Interviewer: The target is a Prevotellaceae protein containing the N-terminal domain of gliding motility-associated protein GldM: MKKLLSLVFFTMLLCTPTKAQDVLNYMMHNALETVNDTTKSLFERKVAIFKYDELTYIRGKILPAADMLSGNMNVDTLNAKIKQLNELSYAMHQYLQLYFKRLDECKKKNRDKVIFFFKRATIDSPLFNDEDKELVNAYYDRDDYPLQFCLDCDWEKALGVIRNIDWSKY

The starting design is a 73-residue minibinder: DDEERSFEDYAAYILDRSRKQFEEELDKLIAAYKEAKKNGSSKKATSYLAIFQFAASFLPPDQAEEFIRKLEA

Predicted complex (target, then binder):
Amino acid sequence: MKKLLSLVFFTMLLCTPTKAQDVLNYMMHNALETVNDTTKSLFERKVAIFKYDELTYIRGKILPAADMLSGNMNVDTLNAKIKQLNELSYAMHQYLQLYFKRLDECKKKNRDKVIFFFKRATIDSPLFNDEDKELVNAYYDRDDYPLQFCLDCDWEKALGVIRNIDWSKY
Amino acid sequence: DDEERSFEDYAAYILDRSRKQFEEELDKLIAAYKEAKKNGSSKKATSYLAIFQFAASFLPPDQAEEFIRKLEA
Repeated sequence: MKKLLSLVFFTMLLCTPTKAQDVLNYMMHNALETVNDTTKSLFERKVAIFKYDELTYIRGKILPAADMLSGNMNVDTLNAKIKQLNELSYAMHQYLQLYFKRLDECKKKNRDKVIFFFKRATIDSPLFNDEDKELVNAYYDRDDYPLQFCLDCDWEKALGVIRNIDWSKY
Repeated sequence: DDEERSFEDYAAYILDRSRKQFEEELDKLIAAYKEAKKNGSSKKATSYLAIFQFAASFLPPDQAEEFIRKLEA
């Protein structure tokens, strides 16, 4: 029974609906590989550590052990939380792509304004209203890091804020 | 060199913190599963197993296997 259960578990792991799992796992795995890859630039590795830290942060907030151990956790609730995790992860990815695009395209004199717009949008779009400000703002004013964003960020909302800016002016 | 060493130290701190938090969550799930199984709470045991499988999928296979062995013990 126990060894059969272990075999069934590995089979189910390989055969479960993995699209949502694969996306989140893929993003975390790629970020972790980049962090540890000394052939990558320090810039790339610093971007990767932010991604990893953010992905583990939102996972811990959305799927904490206390909620998973509650009598109210079921498959439907689990699937809804996985969907939320993937949507936030994808929105963060889009936010970062847009950030580097705008930095590349902007007039040199406006670079600090572009940085400010993106930084500010993350702190003004809280998702969890986390009181641990040391944790969530660890990157916010860290000048040696390329991404100075708040970890407690509703990335879909922040993305909307950024998209409403008239970029032709910058 | 000093900037790279500083990054290496920070990255190690972040990775270690994340791993410890995550492992604690898996251990809590294993304990909850075993308690539900022992008490004959079949529905809870099934739910905890599904949640455990999802959580363990984030680990490399060799690390996941370690926690599966804990589940089976």

Where do they meet?

Designer: The binder's first helix runs along a mostly helical target surface, from basic R45 and K46, past I49, Y52 and acidic D53, to M68 and L69. Its second helix covers target L24, M28 and I82. Every structure and outcome here is computed rather than measured.

Interviewer: What does F58S do in the second helix?

Designer: Predicted affinity is about unchanged. The phenylalanine rests against target L24, N25, M28 and R59, whereas serine only grazes N25 and R59. The ring appears dispensable, and the starting design remains the current lead.

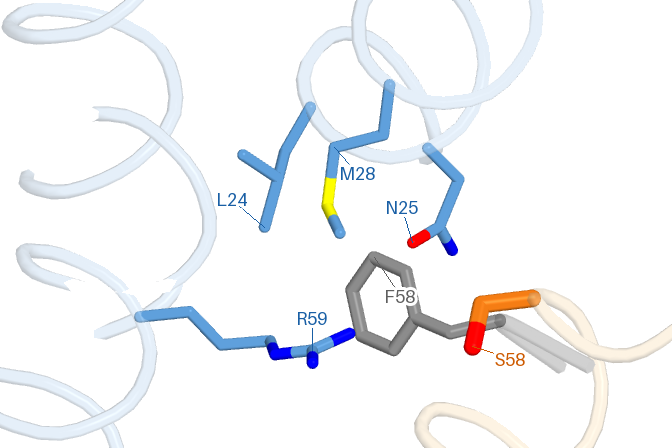
F58S beside target L24, N25, M28 and R59, with the old side chain gray, the new one orange and target residues blue. These views use one predicted model apiece and draw its polar contacts as dashes; the text follows the consensus of the predictions, so the two can differ.

Interviewer: And L15I, in the first helix?

Designer: Predicted affinity rises, making this the current lead. Both side chains contact target L32 and Y52, so the contacts don't explain the gain. Isoleucine branches closer to the backbone and may fit that hydrophobic patch better.

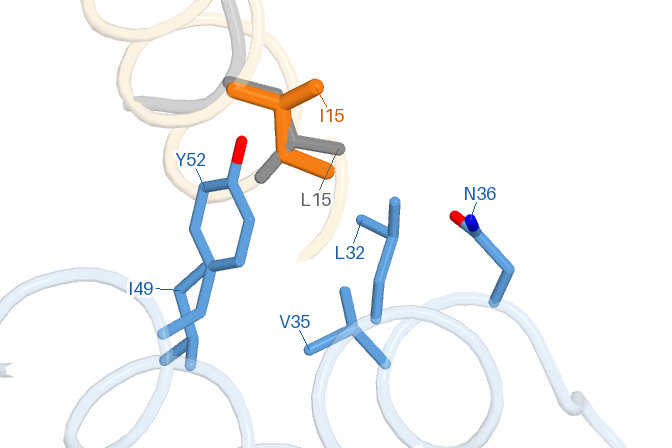
L15I near target L32, I49 and Y52.

Interviewer: How does A50R fare in the second helix?

Designer: It scores level with the current lead and isn't kept. Alanine has no lasting target contact, while arginine reaches target L78. Leucine offers its charge no partner, which may limit the benefit.

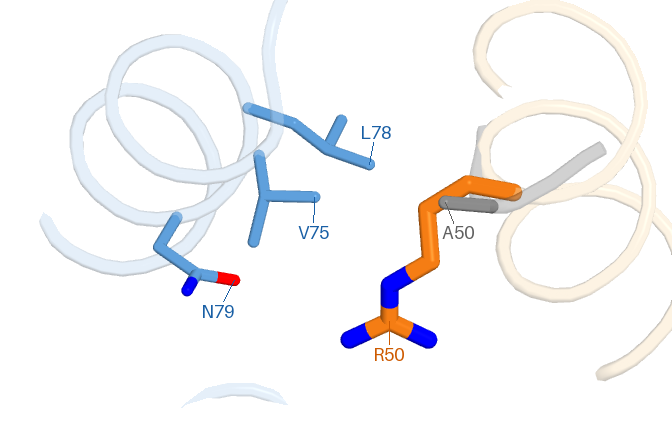
A50R with target V75, L78 and N79.

Interviewer: What about F54V, a turn further along?

Designer: Predicted binding is much the same, so F54 stays. Valine retains the ring's contacts with target L78 and I82 but gives up Q21 and L63. A smaller hydrophobic group seems sufficient here.

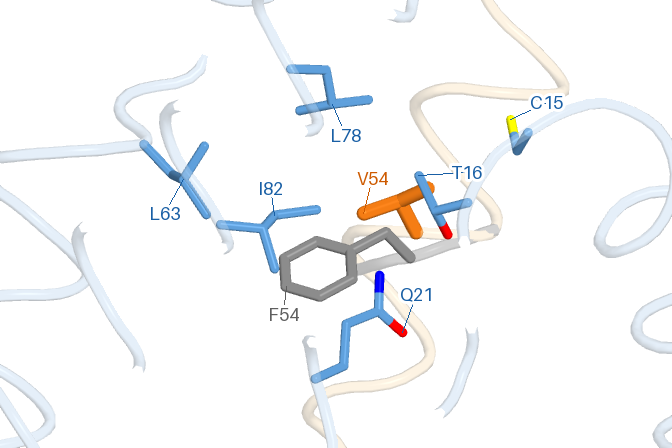
F54V among target Q21, L63, L78 and I82.

Interviewer: What happens with S18R in the first helix?

Designer: Predicted affinity holds steady, and the edit is set aside. Serine lies against target Y52 and T56. Arginine keeps both, reaches target Y57, hydrogen-bonds to T56 and forms a salt bridge with D53. The cost of ordering and desolvating it may cancel those additions.

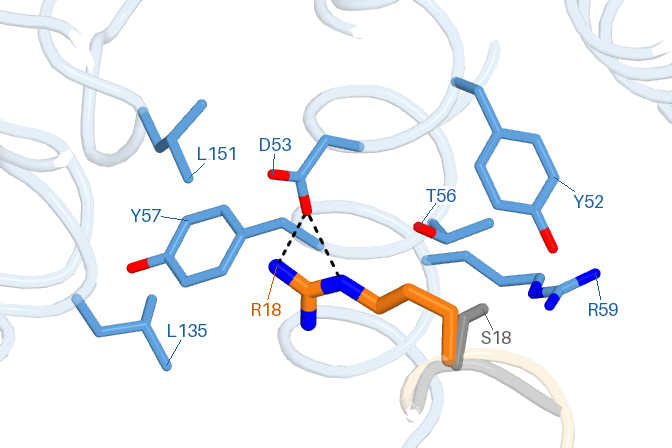
S18R beside target Y52, D53, T56 and Y57.

Interviewer: And R17L, next door?

Designer: Predicted binding is far weaker, so R17 stays. Arginine forms a salt bridge with target D53, while the shorter, uncharged leucine finds no stable partner. Binder F54 also loses target L78, but the missing charge pair seems the likelier cause.

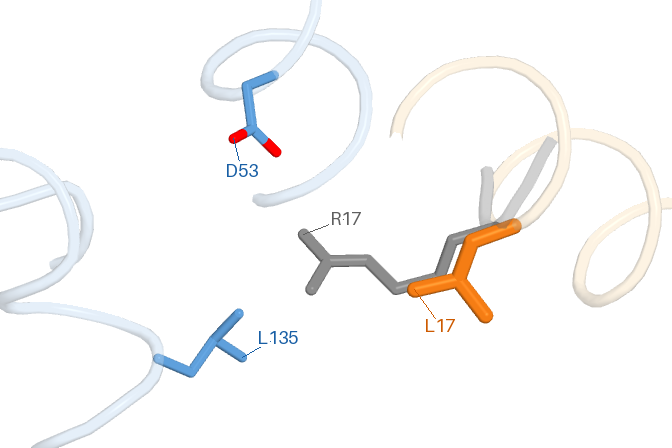
R17L near target D53 and L135.

Interviewer: How does R17M compare?

Designer: It scores far below the current lead and is dropped. The variant can't be placed reliably on the target, so its contacts are unknown. Methionine is long and flexible but neutral, suggesting that reach alone cannot replace arginine.

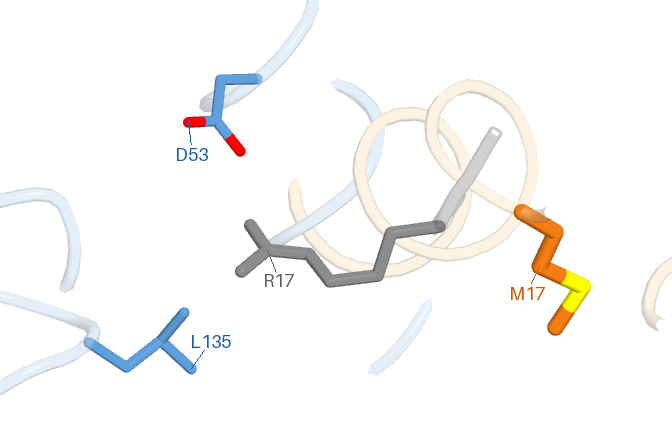
R17M laid onto the earlier design's pose, near target D53 and L135.

Interviewer: The next round combines I15T and Y33E, both in the first helix. What follows?

Designer: Predicted affinity falls sharply, and neither is kept. Threonine still meets target L32 and Y52, but brings a hydroxyl to a hydrophobic patch. Binder position 33 has no consistent target contact before or after. The binder shifts, with its F7, Y10 and A11 losing target Y145, R142 and I49 respectively. Either edit could be responsible.

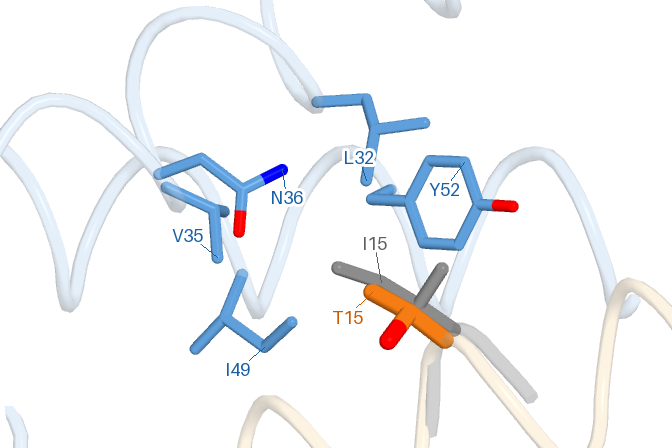
I15T among target L32, I49 and Y52.

Interviewer: What does I14Y do in that helix?

Designer: Predicted binding is much weaker, so I14 remains. Isoleucine nestles against target I49, Y52 and D53. Tyrosine keeps only D53, adding a hydrogen bond to it, while binder Y10 loses target Y139 and binder F7 loses target Y145. The ring may be too bulky for this stretch to sit properly.

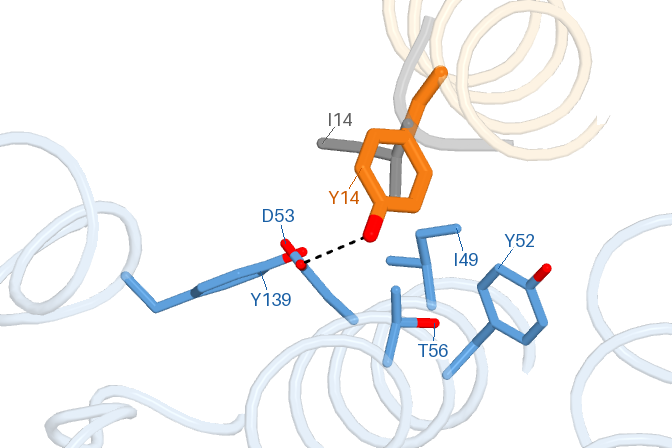
I14Y with target I49, Y52, D53 and Y139.

Interviewer: And S18F in the first helix, together with S47V in the second?

Designer: The pair scores above the current lead and replaces it. Phenylalanine keeps serine's contacts with target Y52 and T56 and adds D53. Valine settles against target N74, where serine only brushed M73. Binder E25 gains a salt bridge to target R59, although binder R17 loses its bridge to D53. Extra nonpolar surface may help, but neither edit can be credited alone.

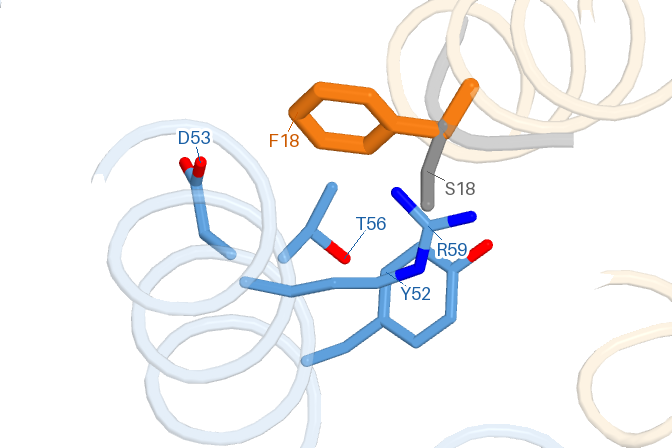
S18F beside target Y52, D53, T56 and R59.

Interviewer: What about Y10H, early in the first helix?

Designer: Predicted affinity hardly moves, and Y10 stays. Histidine preserves tyrosine's hydrogen bond to target Y139 and its contact with Y145, and also leans on I49 and Y139. Either polar ring seems to serve.

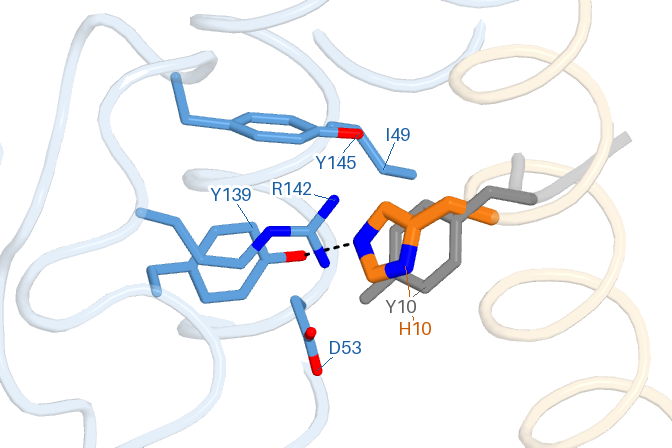
Y10H near target I49, Y139 and Y145.

Interviewer: How does nearby E8D fare?

Designer: It scores about even with the current lead, which keeps E8. Both acids form a salt bridge with target R45, so the shorter side chain apparently reaches well enough.

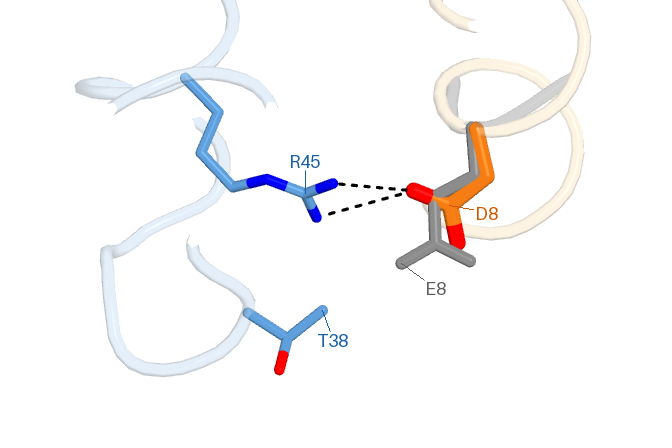
E8D with target T38 and R45.

Interviewer: And E72D, in the third helix?

Designer: Predicted binding is essentially unchanged, so it isn't adopted. Glutamate skims target K2, L5 and S6, while aspartate hydrogen-bonds to the side chain and backbone of S6. Bonds so near both chains' ends may add little over bonds to water.

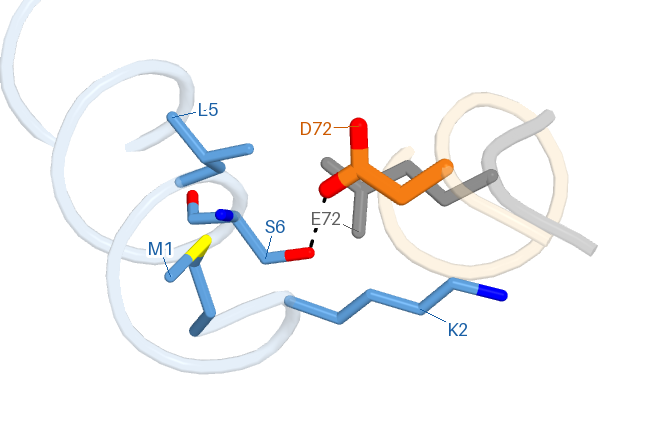
E72D beside target K2, L5 and S6.

Interviewer: This round pairs I14M with V47P. What happens?

Designer: Predicted affinity falls steeply, and both are discarded. Isoleucine sits against target I49 and Y52, whereas methionine makes only glancing contact with Y52 and D53. Binder A11 also loses target I49. Proline keeps valine's contact with target N74 but could disturb the second helix. Their effects can't be separated.

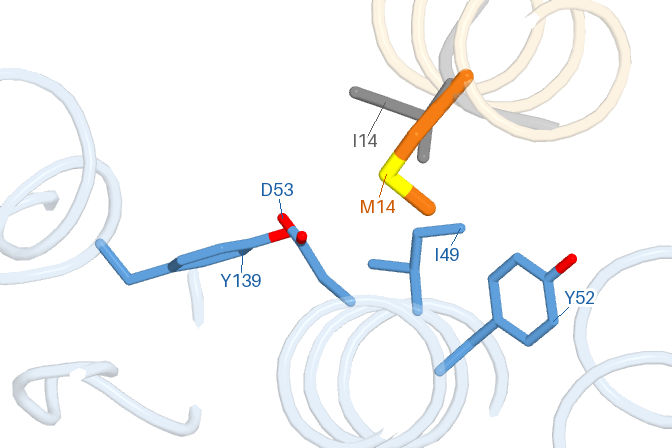
I14M among target I49, Y52 and D53.

Interviewer: What does I14S do?

Designer: It scores on a par with the current lead, so I14 stays. Serine trades packing against target I49 and Y52 for a hydrogen bond to D53. Alongside the tyrosine result, this suggests the position tolerates shrinking better than added bulk.

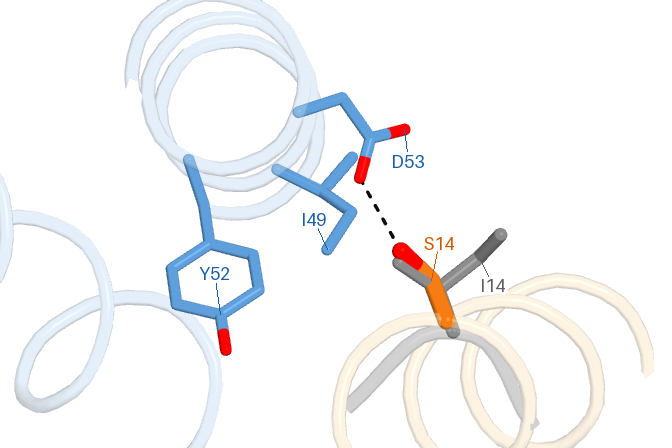
I14S near target I49, Y52 and D53.

Interviewer: And L29S, later in the first helix?

Designer: Predicted affinity is similar, and L29 is retained. Leucine presses against target L69, which serine scarcely reaches. Binder Y48 loses its hydrogen bonds to the target backbone at L69 and G71, while binder F54 gains target R59 and M68, perhaps compensating.

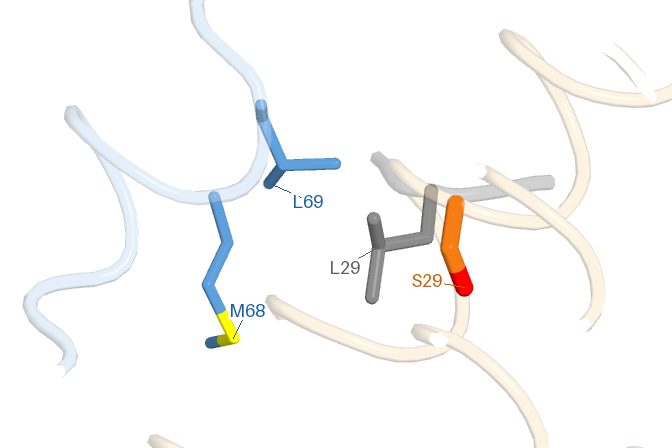
L29S beside target M68 and L69.

Interviewer: What about F58L in the second helix?

Designer: Predicted binding is stronger, and this becomes the current lead. Leucine keeps the ring's contacts with target L24, M28 and R59 and adds N25. The salt bridge from binder R17 to target D53 also returns. Since serine made little difference here earlier, leucine may offer a useful middle size, fitting more easily than phenylalanine while covering more than serine.

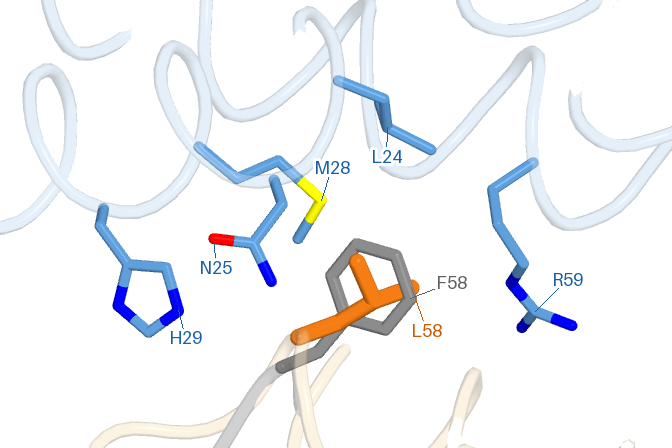
F58L among target L24, N25, M28 and R59.

Interviewer: How does Y10H fare on this background?

Designer: Predicted affinity again stays level, so Y10 remains. Histidine holds the hydrogen bond to target Y139 and the packing against Y139 and Y145, exchanging R142 for I49.

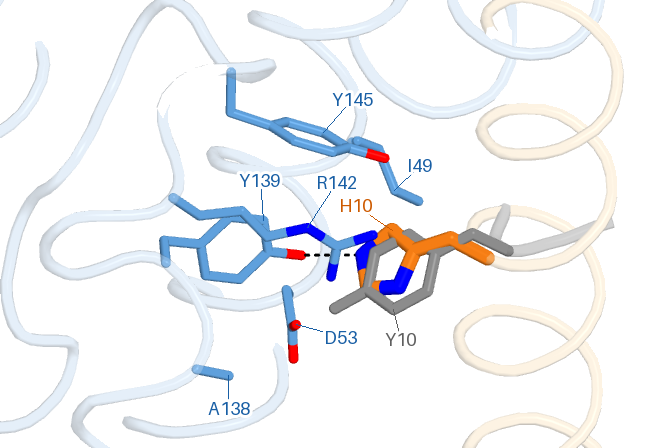
Y10H with target I49, Y139, R142 and Y145.

Interviewer: Which design comes out best overall?

Designer: The one carrying L15I, S18F, S47V and F58L, whose predicted binding is far stronger than the starting design's: DDEERSFEDYAAYIIDRFRKQFEEELDKLIAAYKEAKKNGSSKKATVYLAIFQFAASLLPPDQAEEFIRKLEA

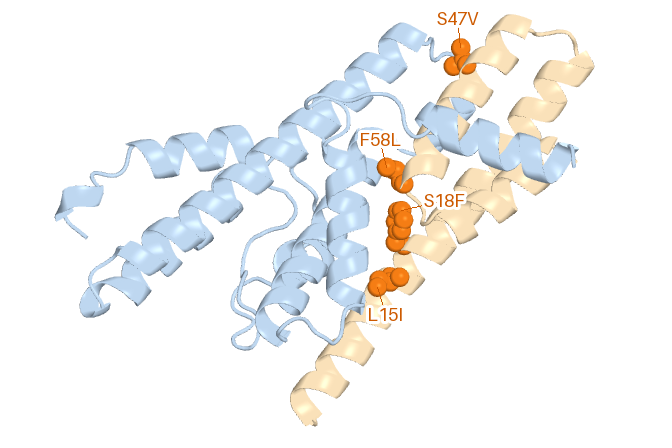
The final complex, with the target pale blue, the binder pale orange and side chains that differ from the start as orange spheres.

Interviewer: So what does this target want from a binder?

Designer: The predictions favor a first helix that matches charges and covers hydrophobic patches. Acids at binder positions 3, 4 and 8 face target R45 and K46, binder F7 lies on target L42 and I49, and a hydrogen-bonding ring at 10 meets target Y139. They favor a compact side chain at binder 14, isoleucine at 15 against target L32 and Y52, and arginine at 17 near target D53, though that salt bridge comes and goes.

Phenylalanine at binder 18 and valine at 47 are favored as a pair, and leucine is preferred at 58 against target L24 and M28. Extra polar contacts at 18 or 72 bring no predicted gain. The predictions argue against leucine or methionine at 17, tyrosine at 14, and the combinations I15T with Y33E and I14M with V47P.